# Reading changes in a nanobody modelled against GlpE

The target is the thiosulfate sulfurtransferase GlpE from Gammaproteobacteria.

Target sequence: MTYQCISIDQATEIIDQGGATILDIRDPESFSQGNVENSIHVTNDNVETIINTADKSKPLIIYCYHGNSSKNAAEYFYNMGFKMSYSVDGGFEEWKLRLGNQ

Starting nanobody, numbered sequentially along the chain: QVQLQESGGGLVQAGGSLRLSCAASGRSFSLMAMGWYRQAPGKERELVATISGRGITYYADSVRGRFTIARDNAKNTVYLQMNSLNPEDTAVYYCNAAGPGGRQPIFDNYWGQGTQVTVSS

Predicted structure:
């Protein structure tokens, strides 16, 4: 088994169940301009803190701009013990369109 | 660039022990997560154990309690102590280094060439 790619609809369903950790791996400027509610901005300085403090029994949902670089991040966290690691297809560029409809 | 060199593989009887070593060269070892993976013939490569830069460990269920991963940042080396070996542990064992880089995290992976472990009954 390895990480999985999921759609925005699937990510939303998982988030609605509660307890998921949401990671944004985009640059600081993009994060500050808009992000998924309750997401954690991942930086080189906090990756170890996330590994140490995030609940590994709960889903880990990772997004980037378009869903490409988040695959590498999902693999990384999967191999650190986050066995429900998900990369979001479409990334924030697609997700933000869905958030605007709400 | 990171280069990884495994050593310590070999033939061992069931119930025995081996210690694998992986020497890293290149950029800073202490910032990278390190891991051991294995691949038996006809199977996909699977995780054995990982250790973060700060020493947080994770083990596959099949090896938990029998294998111990440790790192020595002064020597740029990661170790896998393998106890209570059984024939199902027979595989090529690969060292891995992974870590974020750049201004936004980029999770690069580096792999060694592997070392054979063979456990005879």

All structures and effects described here are predictions from a structural model, and none has been verified by measurement.

## 1. Tyr58→Arg and Gly101→Arg

The starting nanobody is the first template, the design to beat. Its Tyr58, in CDR2, rests against target Met80, Gly81 and Lys83, while Gly101, in CDR3, grazes target Asn44. With arginine at both positions, the design is far less likely to bind, by the model, and the template stays.

No reliable binding arrangement emerges. Arg58 may be repelled by Lys83, or Arg101 may crowd the loop, but the pair cannot be separated.

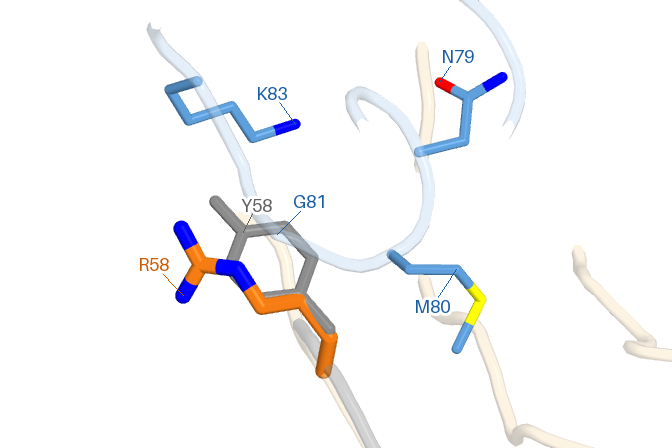
Tyr58→Arg, overlaid on the template's pose near target Met80, Gly81 and Lys83, with the old side chain gray, the new one orange and target residues blue. The close-ups each come from a single predicted structure, whose polar contacts are dashed; the text follows the consensus of the predictions, so the two can differ.

## 2. Tyr58→His and Ala98→His

Tyr58 gives up its place by target Met80 to a smaller ring, and CDR3's Ala98, which touches target Tyr76, gains one. The model finds this design less likely to bind, so neither change is kept.

Its placement on the target is uncertain. Histidine offers less nonpolar surface than tyrosine and needs more room than alanine, and either could matter.

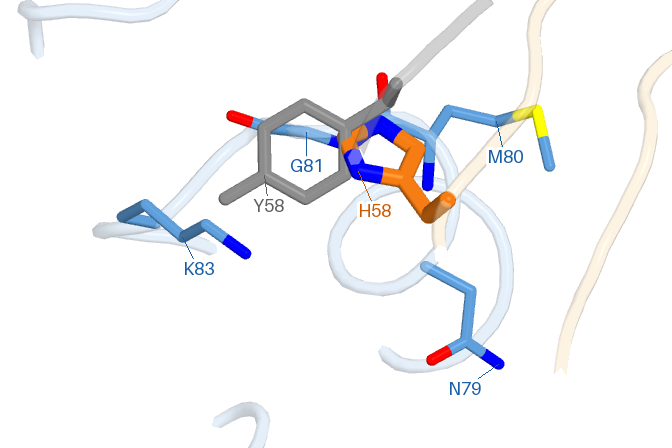
Tyr58→His beside target Asn79, Met80, Gly81 and Lys83.

## 3. Ile56→Arg and Tyr58→His

Both changes lie in CDR2, where Ile56 leans on target Ile51 and Asn52, and Tyr58 on the stretch from Met80 to Lys83. Binding becomes far less likely, by the model, and the template stands.

The nanobody finds no dependable position. Disturbing neighbouring nonpolar contacts together may loosen this edge of the interface.

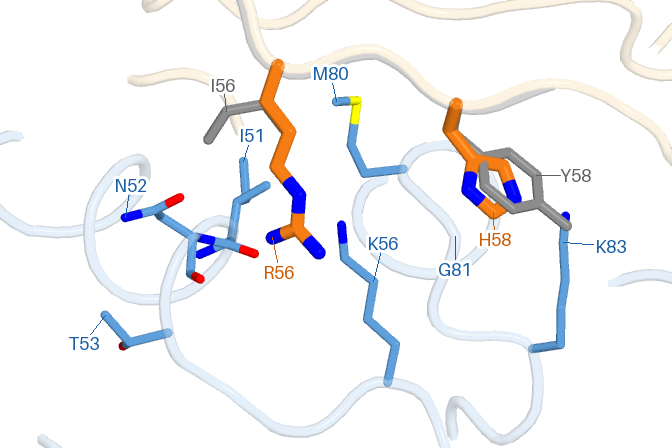
Ile56→Arg and Tyr58→His, overlaid on the template's pose near target Ile51, Asn52, Met80 and Lys83.

## 4. Ala98→Phe

Here the only change replaces the binder's methyl group against target Tyr76 with an aromatic ring. The result is less likely to bind, by the model, and is set aside.

There is no trustworthy pose to inspect. Aromatic rings often pair well, but they need space, and a gap suited to alanine may offer too little.

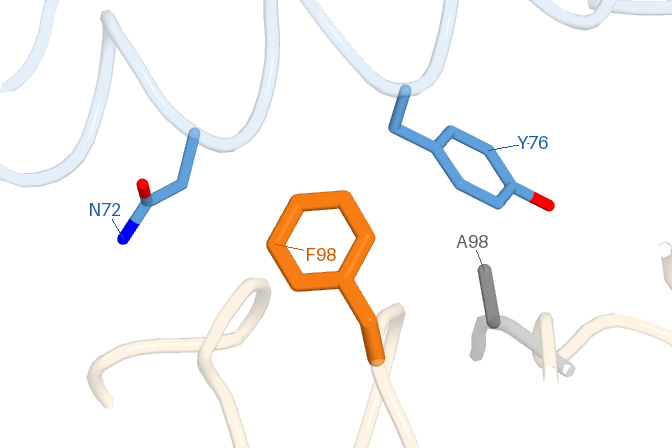
Ala98→Phe near target Asn72 and Tyr76.

## 5. Ala98→Ile and Phe107→Leu

Both CDR3 residues face one target helix: Ala98 meets Tyr76, and Phe107 lies across Asn72, Ala73, Tyr76 and Phe77. The model rates the pair far less likely to bind, leaving the template unchanged.

The complex is poorly defined. Branched isoleucine may crowd the helix, while leucine may cover it less fully than a flat ring does.

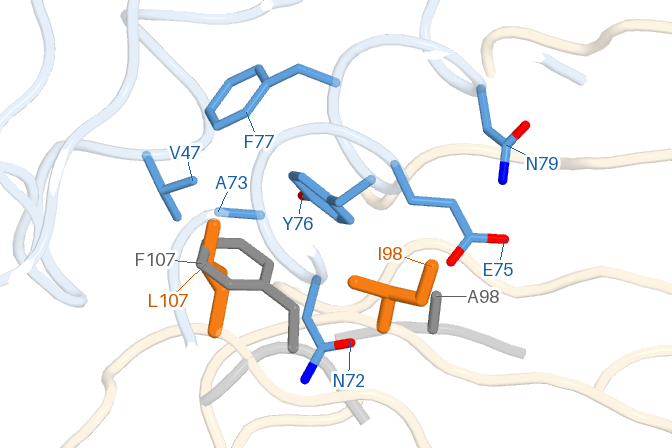
Ala98→Ile and Phe107→Leu near target Asn72, Ala73, Tyr76 and Phe77.

## 6. Pro105→Gly

Pro105, in CDR3, sits against Val42 and Thr43 of a target loop. With glycine there, the design is more likely to bind, by the model, and becomes the template.

Gly105 only brushes target Ile25 and Ser69, but its neighbour Gln104 now hydrogen-bonds to the target backbone at Ile25 and Arg26. Proline restricts a backbone and glycine frees it, so the gain plausibly comes from letting CDR3 settle differently.

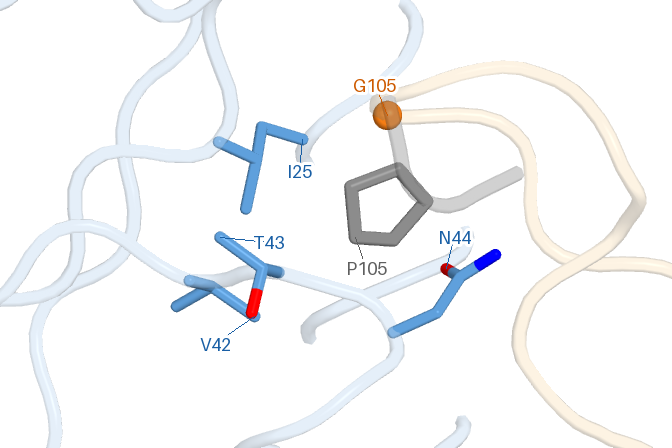
Pro105→Gly near target Ile25, Val42, Thr43 and Asn44.

## 7. Ile56→Ser and Pro100→Leu

In the new template, Ile56 contacts target Ile51 and Asn52, and CDR3's Pro100 contacts target Val47. By the model, changing both makes binding more likely, and both are carried forward.

The nanobody shifts on the target. Ser56 hydrogen-bonds to target Glu48, and Leu100 lies against target Val42 and Thr43. Binder Ala98 regains contact with Tyr76, Asn109 meets Asn72, and the backbone of Phe107 bonds to Ser69. In exchange, binder Tyr37 and Thr50 lose their hydrogen bonds to target Asn79, and Leu47 parts from it. A hydroxyl suits a carboxylate and leucine suits valine, though neither change can be credited alone.

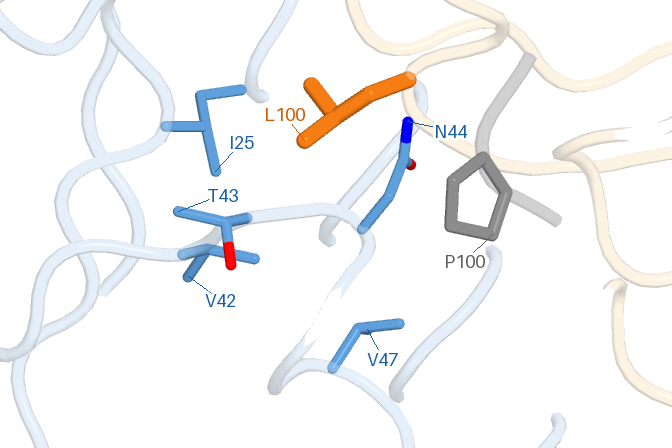
Pro100→Leu near target Val42, Thr43, Asn44 and Val47.

## 8. Ser28→Thr and Gly102→Thr

Ser28, in CDR1, has no lasting contact with the target, and Gly102, in CDR3, skims target Asn44. This design is more likely to bind, by the model, and takes over as the template.

Neither threonine holds on to the target. Elsewhere, the backbone of binder Gly101 gains a hydrogen bond to Asn44, and binder Thr50 meets target Met80. The effect is presumably indirect, perhaps through loop shape, and which threonine matters is unknown.

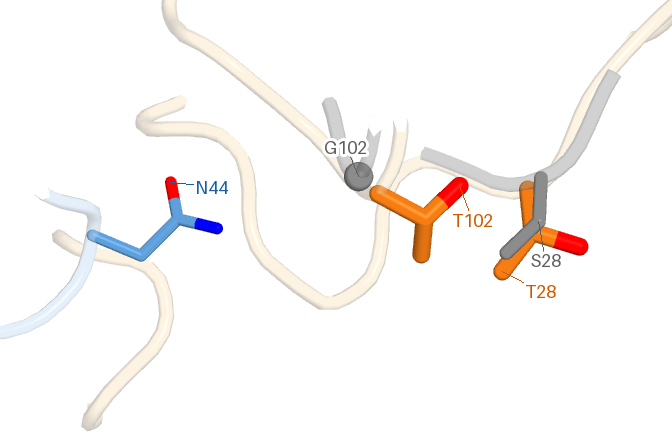
Ser28→Thr and Gly102→Thr, with target Asn44 drawn.

## 9. Ser30→Gly and Arg103→Ala

Neither Ser30 in CDR1 nor Arg103 in CDR3 touches the target consistently. Trimming both gives a design the model considers far less likely to bind, and the template stays.

The new residues make no steady contact either. Binder Gly101 loses its bond to target Asn44, which instead touches binder Leu31 and bonds to the Leu100 backbone. The loops seem to rearrange, but these contacts do not explain so large a drop.

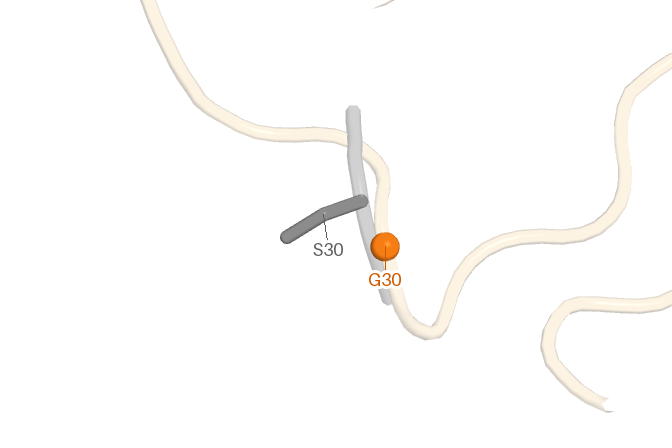
Ser30→Gly, with no target residue close enough to draw.

## 10. Tyr58→Asn and Ala98→Phe

In this template, Tyr58 no longer has a steady target partner, while Ala98 touches target Tyr76. The changed design is far less likely to bind, by the model, and is dropped.

Asn58 hydrogen-bonds to the backbone of target Asn79, and Phe98 still meets Tyr76, but binder Gly101 loses its bond to Asn44. The ring may fit only by displacing CDR3, although Asn58 could share the blame. A new hydrogen bond does not guarantee a better design.

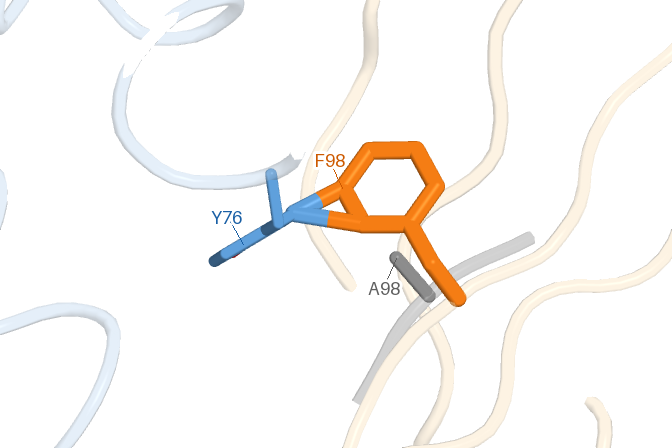
Ala98→Phe beside target Tyr76.

## 11. Arg103→Ala

Arg103, without a regular partner on the target, is now changed alone. The model makes binding less likely, so arginine stays.

Ala103 also stays clear of the target, and neighbouring Gln104 loses its contact with target Pro28. Arginine may support the loop's shape or complement this acidic protein at a distance. The milder drop suggests that Ser30→Gly added to the loss in design 9.

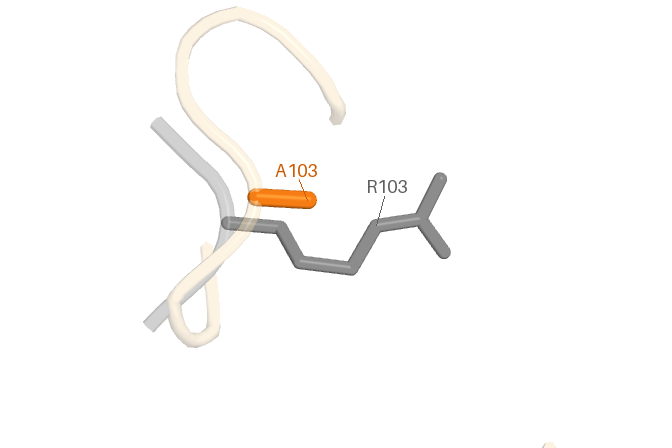
Arg103→Ala, with no target residue within drawing range.

## 12. Ala98→Phe and Gln104→Arg

Ala98 contacts target Tyr76, and Gln104, further along CDR3, contacts target Pro28. Enlarging both leaves the nanobody far less likely to bind, by the model, and the template holds.

No convincing pose is found. Crowding at position 98 could be enough, so this says little about Arg104.

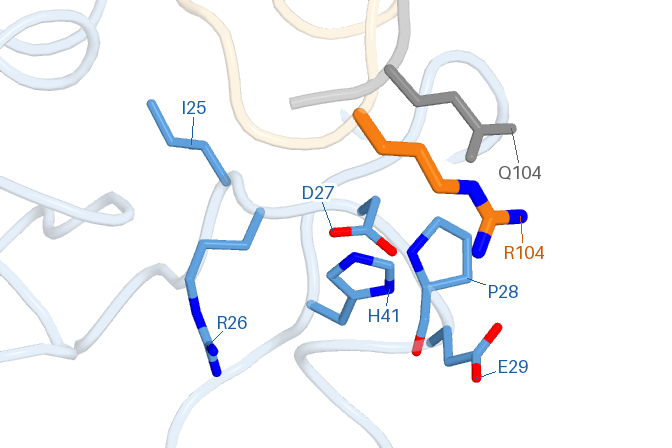
Gln104→Arg, overlaid on the template's pose near target Asp27, Pro28 and Glu29.

## 13. Ala98→Phe

The change from design 4 returns alone on the current template, where Ala98 still faces target Tyr76. This time the model judges binding far less likely, and alanine is retained.

The model cannot place the nanobody with confidence. Phe98 is thus sufficient for a large loss, consistent with limited room beside the helix.

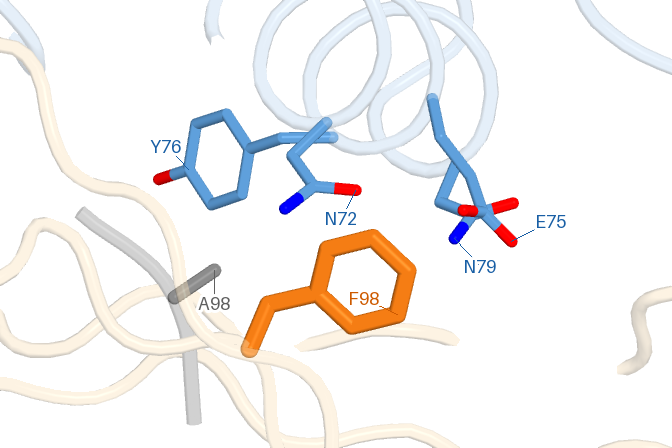
Ala98→Phe near target Asn72, Glu75, Tyr76 and Asn79.

## 14. Ala98→Phe and Arg103→Ala

This design enlarges the binder residue against target Tyr76 and shortens Arg103, which has no stable target contact. It is far less likely to bind, by the model, and is not kept.

The pose is again unresolved. Each change is unfavorable alone, and nothing suggests that removing bulk at 103 makes room at 98.

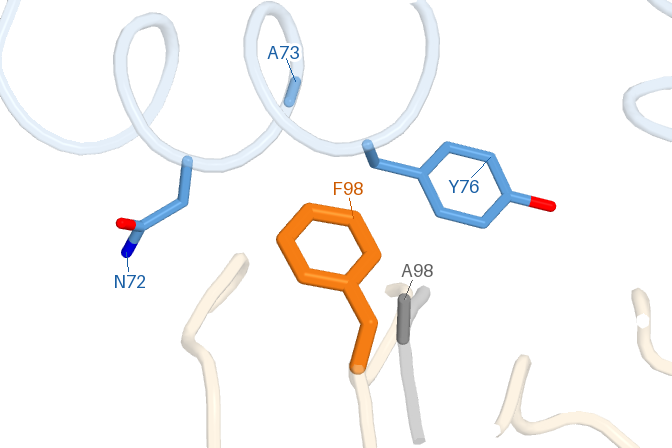
Ala98→Phe near target Asn72, Ala73 and Tyr76.

## 15. Gly53→Ser and Gln104→Arg

Gly53, in CDR2, has no persistent target contact in this template, and Gln104 rests on target Pro28. By the model, the pair is less likely to bind, so the template remains.

Ser53 lightly touches target Asn44, and Arg104 lies against Asp27 and Pro28, though no salt bridge appears. Binder Gly101 loses its bond to Asn44. Either change might nudge CDR3 out of position.

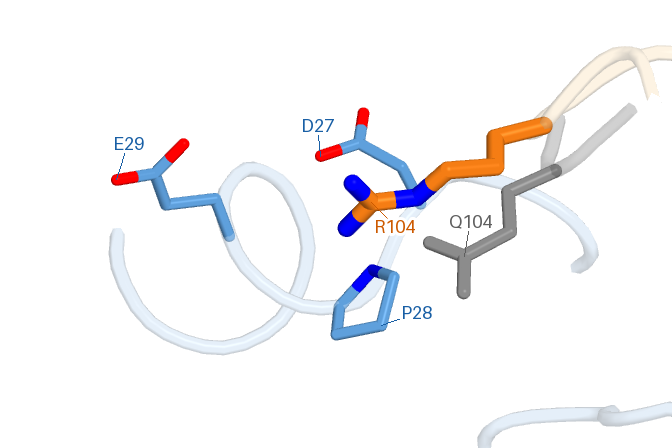
Gln104→Arg beside target Asp27, Pro28 and Glu29.

## 16. Gly101→Glu and Arg103→Ala

Gly101 bonds to target Asn44 through its backbone, while Arg103 has no fixed partner. Binding is far less likely with these changes, by the model, and both are discarded.

Glu101 makes no lasting contact, and Ala103 just reaches target Asp27 and Pro28. The Leu100 backbone takes over at Asn44, and binder Thr102 meets Pro28 and Thr43. Gln104 leaves Pro28, and binder Arg54 loses its salt bridge to target Asp45. Both changes make CDR3 more negative, which probably suits this acidic surface poorly.

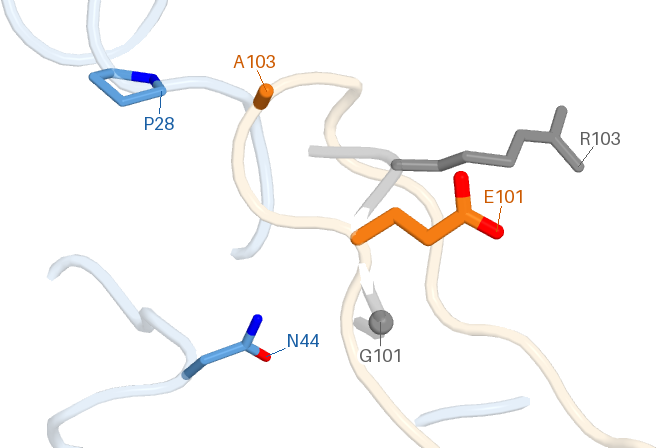
Gly101→Glu and Arg103→Ala near target Pro28 and Asn44.

## 17. Phe29→Ser and Ala98→Phe

Phe29, in CDR1, does not steadily engage the target, whereas Ala98 touches target Tyr76. The model finds this combination far less likely to bind, and the template is unchanged.

No dependable complex forms in the model. Phe29 often supports CDR1 from within a nanobody, but Phe98 alone can account for the result.

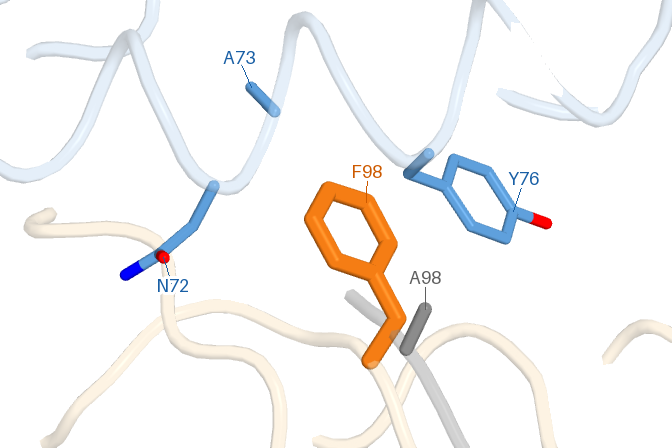
Ala98→Phe with target Asn72, Ala73 and Tyr76.

## 18. Arg54→Leu and Gly101→Asn

Arg54, in CDR2, lies against target Asp45, forming a salt bridge with it and a hydrogen bond to its backbone. Gly101 bonds to neighbouring Asn44. Replacing both makes the design far less likely to bind, by the model, and the template stays.

Leu54 rests on target Glu48, whose charge it cannot balance, and Asn101 has no steady contact. Binder Thr102 meets target Pro28 and Thr43 and bonds to the Asn44 backbone, while Gln104 leaves Pro28. These gains apparently cannot replace the lost polar anchors.

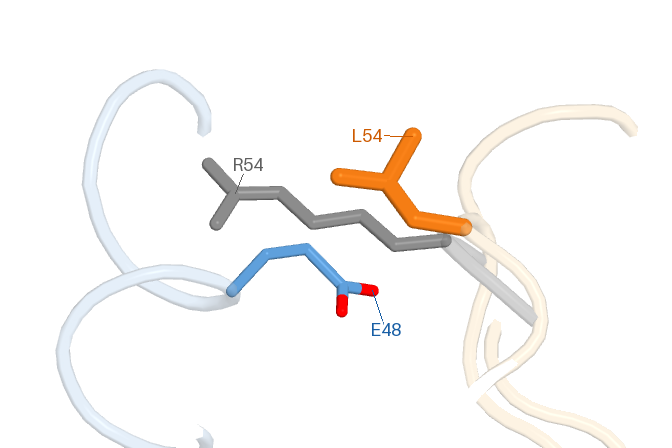
Arg54→Leu near target Glu48, with the template overlaid on the new pose.

## What this target wants

The best design overall is design 8, carrying Ser28→Thr, Ile56→Ser, Pro100→Leu, Gly102→Thr and Pro105→Gly. By the model it is far more likely to bind than the starting nanobody, though confidence in its interface is only moderate.

Final sequence: QVQLQESGGGLVQAGGSLRLSCAASGRTFSLMAMGWYRQAPGKERELVATISGRGSTYYADSVRGRFTIARDNAKNTVYLQMNSLNPEDTAVYYCNAAGLGTRQGIFDNYWGQGTQVTVSS

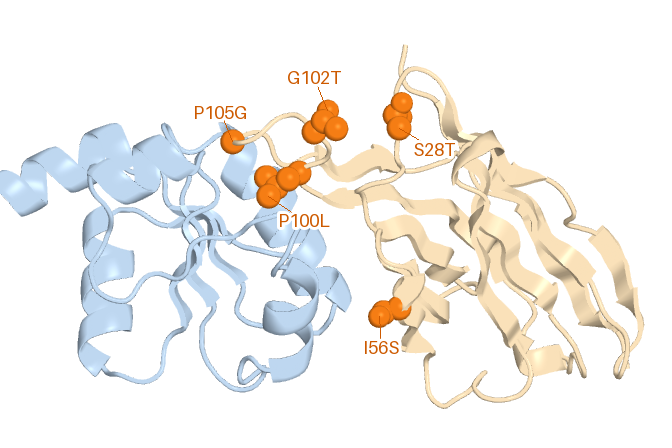
The final complex, with the target pale blue, the binder pale orange and side chains that differ from the start as orange spheres.

Along the target helix, the predictions favor a small binder residue at 98 against Tyr76, with Phe107 spread over Asn72, Ala73, Tyr76 and Phe77. Binder Asn109 hydrogen-bonds to Glu75, while framework Tyr37, Leu47 and Thr50 cover Asn79 and Met80.

At the target's acidic patch, they favor positive or hydroxyl side chains in CDR2: Arg54 for Asp45, and Ser52 and Ser56 for Glu48. Against the target's loops and Pro28, the favored CDR3 has nonpolar Leu100 on Val42 and Thr43, Gly101 bonding to Asn44, Gln104 on Pro28 and flexible glycine at 105. Many of these preferences rest on paired changes or on contacts alone.

The clearest things to avoid in the binder, by these predictions, are phenylalanine at 98 and trimming Arg103 to alanine, even though that arginine has no steady target contact. Other bulky residues at 98 and replacements for Tyr58, Gly101, Arg54 or Phe107 also look unfavorable, although each is seen only alongside another change.